# Mutating a minibinder against Immunity protein 26

The target is Immunity protein 26 from Flavobacteriaceae, or possibly one domain of it: MKYRFGSYVVYKEMDCYLISRKEWRIVSKDIKSQKLGFKAYEAGFPYYKKIDKTDIQSGYFVRTKAKYKDFTFELFQNEALKNDYKVRLKLNNLDFDAYDYFGFPYRNDDASIEVNEEELEEIWEERKPLARFPFKTEKIKFIKKEGEFL

The starting minibinder: NDDDPNESPEERFERRTRRAERIIRRLVRRGEPEGLQAILDLAIRTGNFELLATFFYVVHEERNR

All structures and binding outcomes here are computed predictions, with no experimental measurement behind them.

## Helix 3 and the target loop around Tyr41

Consider F55Y/F56A/R63K, in the binder's third helix. Phe56 rests against the target's Tyr41, Ala43 and Pro46, while binder residues Phe55 and Arg63 make no lasting contact. Relative to the starting design, predicted affinity is raised.

Ala56 still reaches Tyr41 and Pro46, and Tyr55 stays off the target. The binder's Lys63 and His60 now meet target Glu42, and its Leu52 meets Pro46, although its Tyr57 loses a hydrogen bond to target Glu23. A smaller residue at 56 may let the helix settle closer, but the three mutations share the credit. This variant becomes the incumbent, the design on which new variants are built.

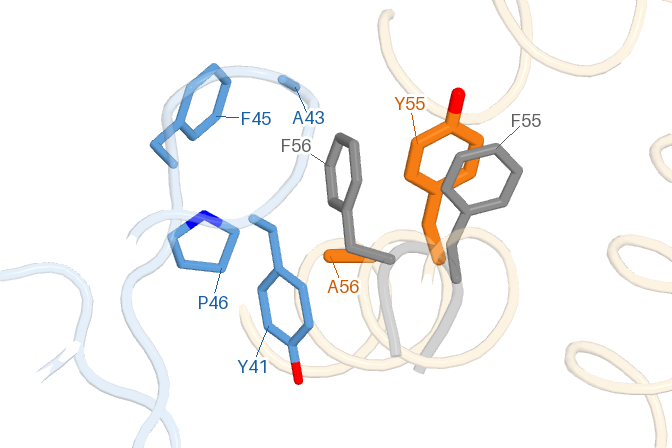
F56A and F55Y with target Tyr41, Ala43, Phe45 and Pro46; old side chains are gray, new ones orange and target residues blue. Each close-up shows one of several predicted models, with close polar atoms joined by dashes; some don't hold up in repeat predictions, and the text doesn't count them.

A56F/K63R restores two original residues, replacing the alanine on target Tyr41 and Pro46 and the lysine on target Glu42. It is likely a large setback. The binder can no longer be placed reliably on the target. Since only F55Y remains, that mutation alone does not appear to account for the earlier gain.

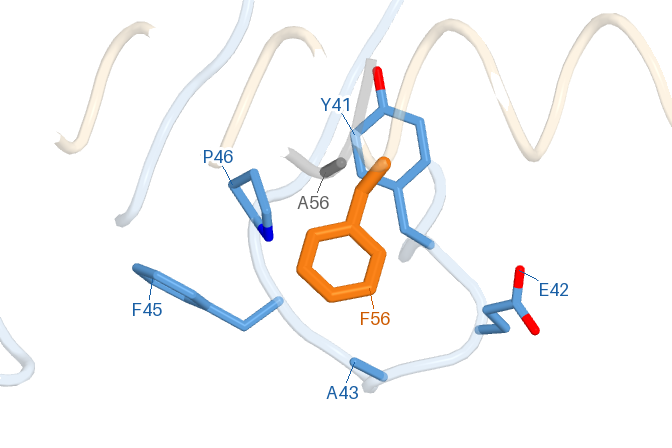
A56F beside target Tyr41, Glu42, Ala43, Phe45 and Pro46.

D2E/R19E/A56F changes the same alanine along with the binder's Asp2, which grazes target Asp109, and Arg19, which has no regular partner. Against the incumbent, the computed result is far worse. Again no dependable binding mode emerges. The recurrence of Phe56 casts suspicion on bulk there, though it does not isolate the cause.

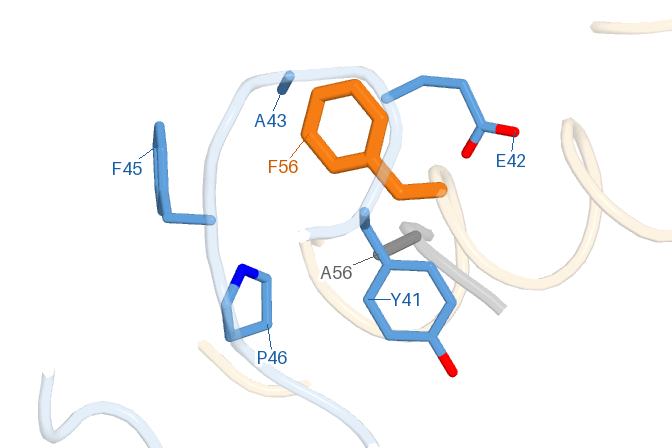
A56F overlaid on the earlier design's pose, near target Tyr41, Glu42, Ala43, Phe45 and Pro46.

## Helices 1 and 2 and the interface margins

R45A/T54I alters two marginal binder residues: Arg45 brushes the target's Leu81 and Asp84, and Thr54 brushes its Ile19. With this variant, binding is expected to decrease relative to the incumbent. Both replacements keep the same faint contacts, so the contacts do not explain the loss.

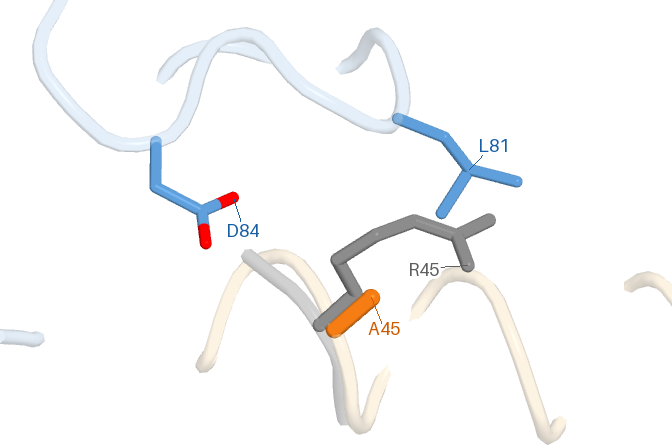
R45A with target Leu81 and Asp84.

E10Q/L40K neutralizes the binder's Glu10, which lies against target Phe61, and puts a charge in place of Leu40, which has no steady contact. In the prediction, the pair seems to enhance affinity.

Gln10 stays on Phe61, and Lys40 just reaches target Ala43. With contacts so similar, the benefit may come from removing a charge beside an aromatic ring, or from making helix 2 more polar. Both mutations join the incumbent.

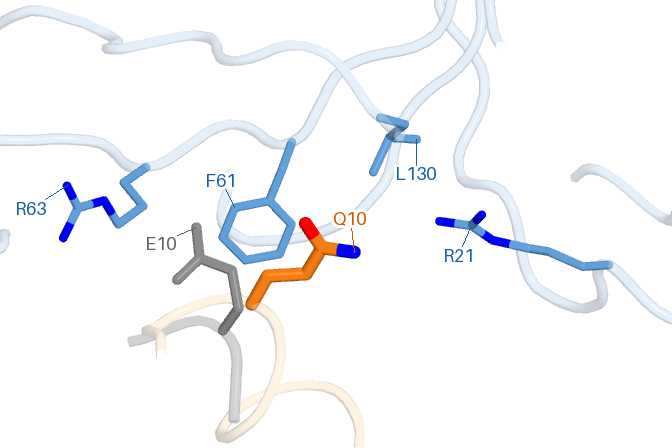
E10Q among target Arg21, Phe61, Arg63 and Leu130.

In R45I/E61Y/N64H, the most engaged residue replaced is the binder's Glu61, which forms a salt bridge with target Arg25 while sitting near the like charge of target Glu23. Binder Arg45 skims the target's Glu79 and Leu81, and Asn64 skims its Glu42. The prediction: a much worse binder.

Ile45 and His64 hold no contact, and Tyr61 only grazes Glu23. Leaving position 61 without any charged partnership may be part of the cost.

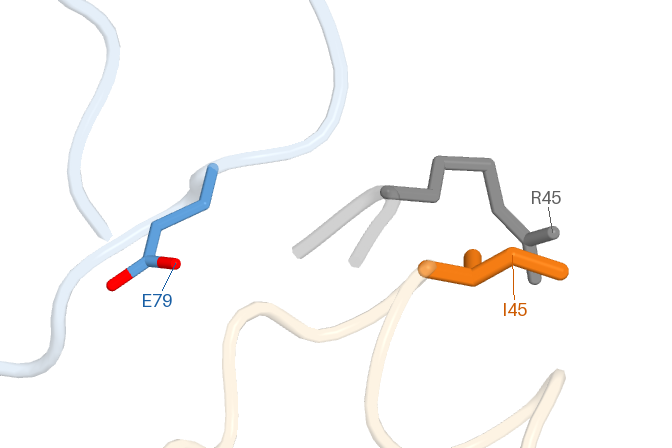
R45I near target Glu79.

Consider R16E/G47F. The binder's Arg16 has no lasting target contact, and its Gly47, in the loop between helices 2 and 3, lightly touches target Lys2. Relative to the incumbent, predicted affinity is sharply lowered.

Glu16 remains unengaged and Phe47 merely brushes target Gln77, though binder His60 gains a hydrogen bond to target Tyr48. The cause may lie within the binder, where the turn could need glycine's flexibility or the charge reversal could unsettle helix 1.

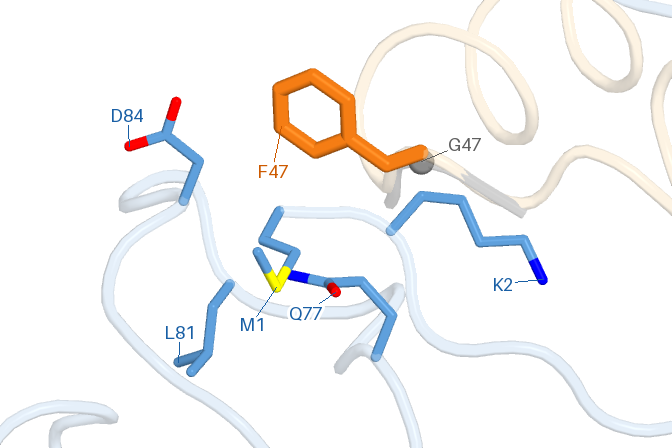
G47F with target Met1, Lys2, Gln77, Leu81 and Asp84.

## The central contacts and their neighbours

A53R puts a long, charged side chain where the binder's Ala53 nestles against Tyr17 and Val27 in the target's strands. It is likely a major setback. No reliable complex is predicted. This mutation stands alone, and the natural inference is that a snug, nonpolar site suited to a methyl group cannot house arginine.

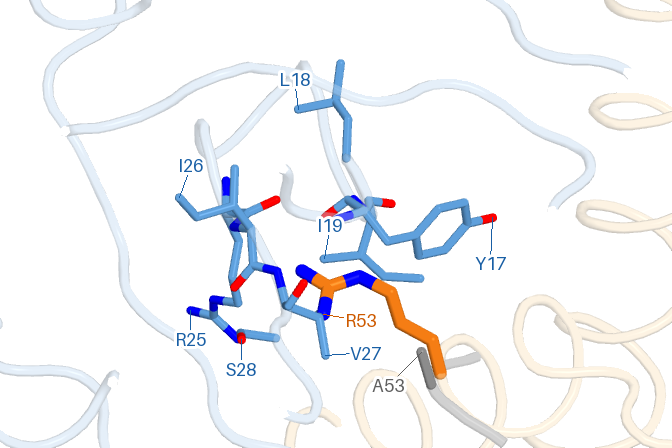
A53R overlaid on the earlier design's pose, with target Tyr17, Ile19, Arg25 and Val27.

P9R/T46Y replaces the binder's Pro9, which leans on target Arg63, and Thr46, which leans on target Glu79. Compared with the incumbent, modelled binding comes out far worse.

Arg9 adds contact with target Phe5 and a salt bridge to target Glu74, but brings its positive charge close to Arg63. Tyr46 touches target Glu79 and Ala80. Repulsion, the loss of proline near the start of helix 1, or bulk at 46 could outweigh these added contacts.

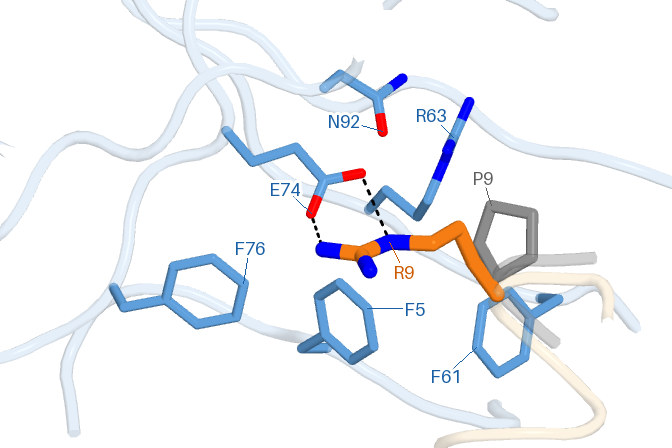
P9R among target Phe5, Phe61, Arg63 and Glu74.

K40A/A56I trims the binder's Lys40, which grazes target Ala43, and enlarges Ala56, now resting on target Tyr41. Once these mutations are made, binding is expected to fall steeply from the incumbent's level. The binder's placement becomes uncertain. Branched isoleucine is bulkier than alanine and less favorable in a helix, which fits a preference for a small residue at 56, although losing Lys40 may also matter.

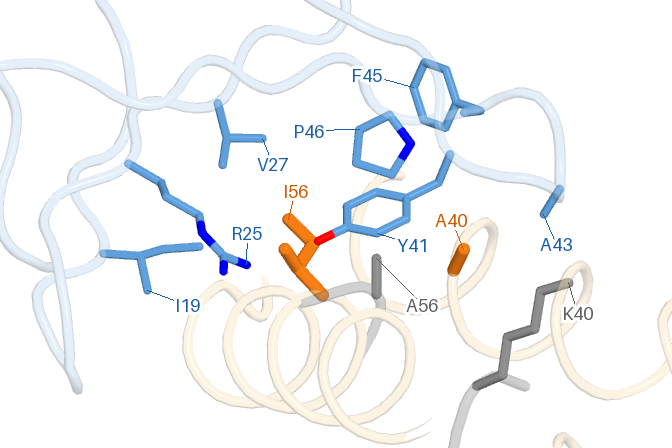
A56I and K40A with target Tyr41, Ala43, Phe45 and Pro46.

T46R/A53L changes the binder's threonine on target Glu79 and its alanine on target Tyr17 and Val27. The pair seems to diminish predicted affinity greatly. There is no trustworthy bound structure to inspect. Leucine is nonpolar, so if position 53 is responsible, extra size is enough to cause trouble even without a charge.

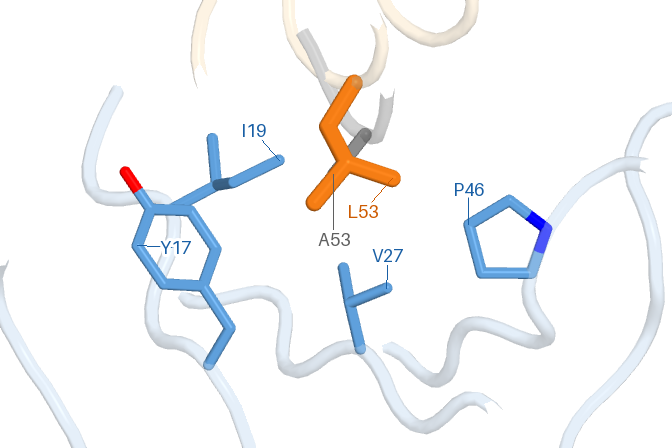
A53L beside target Tyr17, Ile19, Val27 and Pro46.

Q10E/F13Y/E50T involves three interface residues. Binder Gln10 touches target Phe61, and Phe13 sits among the target's Phe5, Gly6, Tyr17 and Phe61. Binder Glu50 lies against target Tyr8 and Tyr17, hydrogen bonding to Tyr8 and the backbone of Phe5. The computed verdict: a far worse binder.

No convincing complex forms. Threonine is probably too short to keep glutamate's hydrogen bonds, and a hydroxyl at 13 may be hard to bury, but these effects cannot be separated from the charge restored at 10.

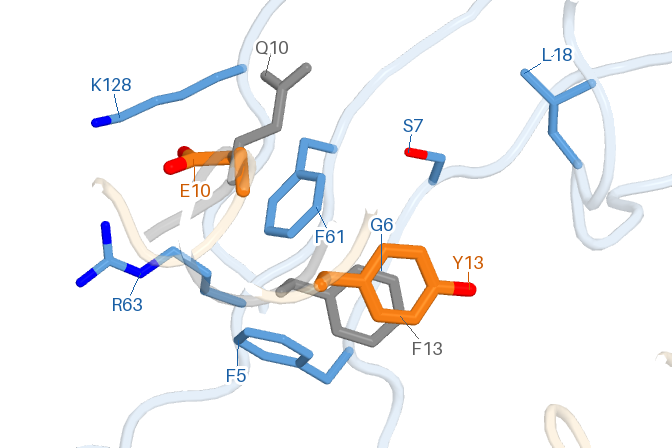
F13Y and Q10E with target Phe5, Gly6, Phe61 and Arg63.

Consider F49D. The binder's Phe49 spreads across the target's Tyr17, Val27, Ser28, Lys29 and Pro46. Relative to the incumbent, modelled affinity is greatly lowered. The binder loses its well-defined position. Aspartate presumably cannot cover the surface that the ring did, and burying its charge would be costly even with Lys29 nearby.

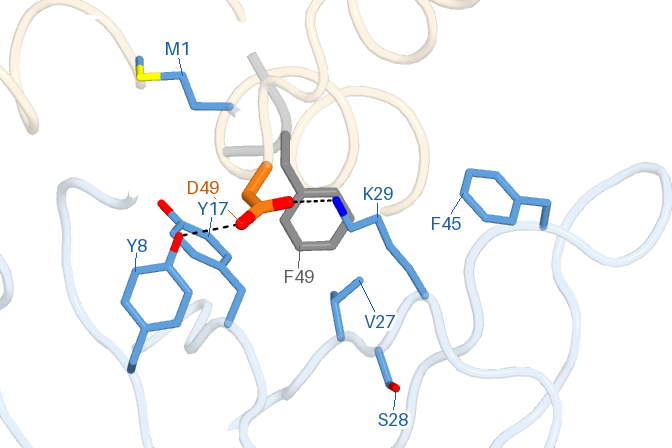
F49D among target Tyr17, Val27, Ser28 and Lys29.

## The ends of helices 2 and 3

E61K reverses the charge of the binder glutamate that pairs with target Arg25 and lies close to target Glu23. It is likely an improvement in predicted binding.

Lys61 forms a salt bridge with Glu23. Elsewhere, binder Asn64 gains a hydrogen bond to target Glu42, and Phe49 loses touch with target Ser28. Turning repulsion from Glu23 into attraction apparently outweighs giving up Arg25, an exchange that the neutral tyrosine tried earlier could not make. E61K is carried into the incumbent.

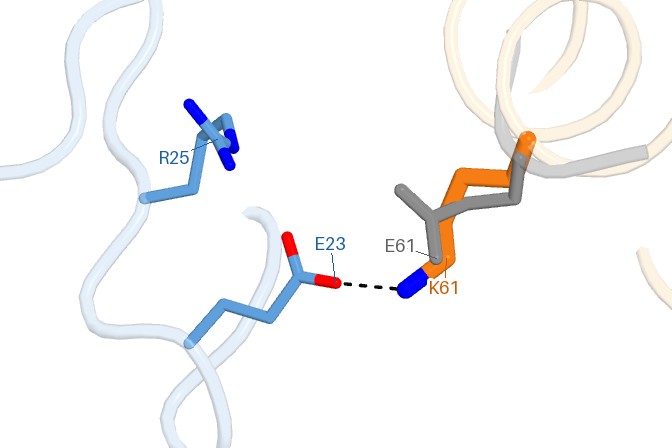
E61K with target Glu23 and Arg25.

T46R/G47L replaces the binder's Thr46, now against target Asn78 and Glu79, and Gly47, which skims target Lys2 and Gln77. Set against the incumbent, the variant is predicted to bind worse.

Arg46 keeps only Glu79, and Leu47 adds nothing. Binder Phe49 picks up target Tyr17 and Ser28, and Ala56 shifts from target Tyr48 to Tyr41. Meanwhile, binder Leu42 leaves Glu79, and Ala53 loses a backbone hydrogen bond to Tyr48. Larger residues at this turn may nudge both helices out of position.

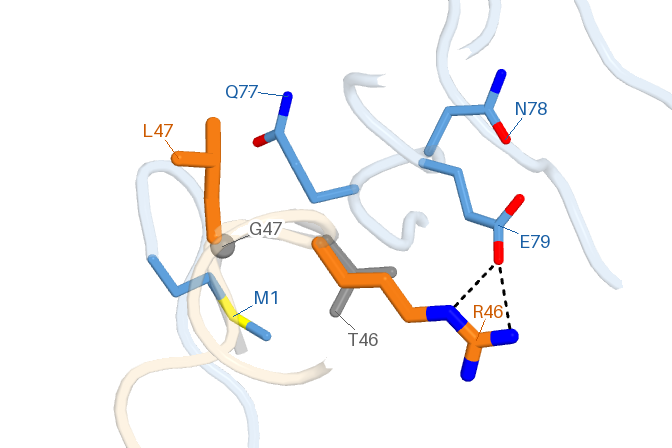
T46R and G47L near target Met1, Gln77, Asn78 and Glu79.

A56N/H60E alters the binder's Ala56, which touches target Tyr48, and His60, which lies on target Tyr41 and Glu42 and hydrogen bonds to the latter. For this variant, binding is expected to decrease relative to the incumbent.

Both new residues contact only Tyr41. Binder Tyr57 gains contact with target Ser20 and Glu23, including a hydrogen bond to Ser20. However, the backbone hydrogen bonds linking binder Ala53 and Tyr57 to Tyr48 disappear, as does the contact of binder Leu42 with target Glu79. Glutamate is plausibly a poor neighbour for Glu42, and asparagine may disturb the fit against Tyr48.

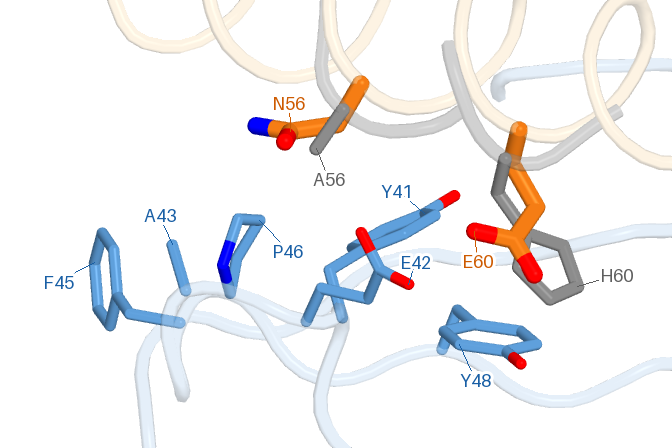
A56N and H60E with target Tyr41, Glu42 and Tyr48.

K40G/L42P/R45E falls entirely in binder helix 2, where Leu42 rests on target Glu79, Lys40 brushes target Ala43, and Arg45 brushes target Glu79 and Lys82. The prediction: a much weaker binder. Its position on the target is unresolved. Glycine and especially proline tend to break helices, so damage to the fold is a reasonable guess.

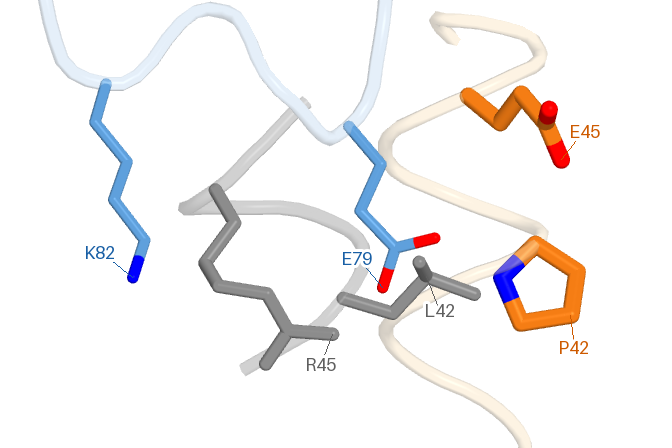
R45E and L42P overlaid on the earlier design's pose, beside target Glu79 and Lys82.

## The interface as a whole

The best design carries E10Q/L40K/F55Y/F56A/E61K/R63K. It is predicted to bind far better than the starting design, and its interface is modelled with confidence.

Its sequence: NDDDPNESPQERFERRTRRAERIIRRLVRRGEPEGLQAIKDLAIRTGNFELLATYAYVVHKEKNR

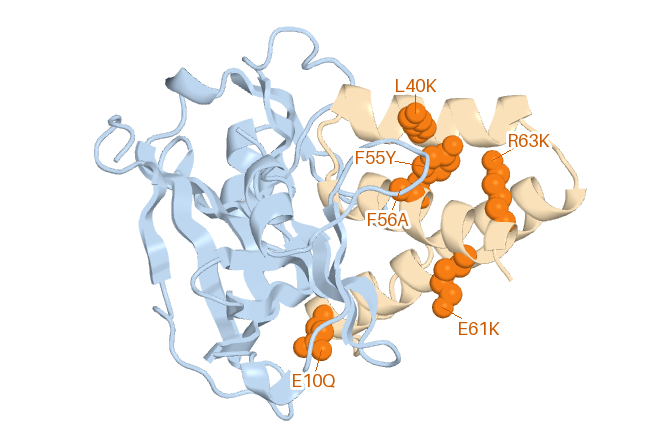
The final complex, with the target pale blue, the binder pale orange and side chains that differ from the start as orange spheres.

The predictions favor a binder anchored by aromatic rings, with Phe13 among the target's Phe5, Tyr17 and Phe61, and Phe49 over its Val27, Lys29, Phe45 and Pro46. Binder Glu50 supplies hydrogen bonds to target Phe5 and Tyr8, while Leu52 and Tyr57, never mutated, add packing. Small side chains are preferred where helix 3 lies close to the target, namely alanine at 53 and, on the evidence of combined mutations, at 56.

Toward the end of that helix, they favor partners for the target's acids: Lys61 for Glu23, the only gain traced to a single mutation, and His60 and Asn64 for Glu42. The binder's Gln10 and Lys40 are favored as a pair.

They argue most directly against aspartate at binder position 49 and arginine at 53. With less certainty about the individual mutations, they also discourage bulk at 46, 47, 53 and 56, arginine at 9, an acid at 60, and helix breakers in helix 2.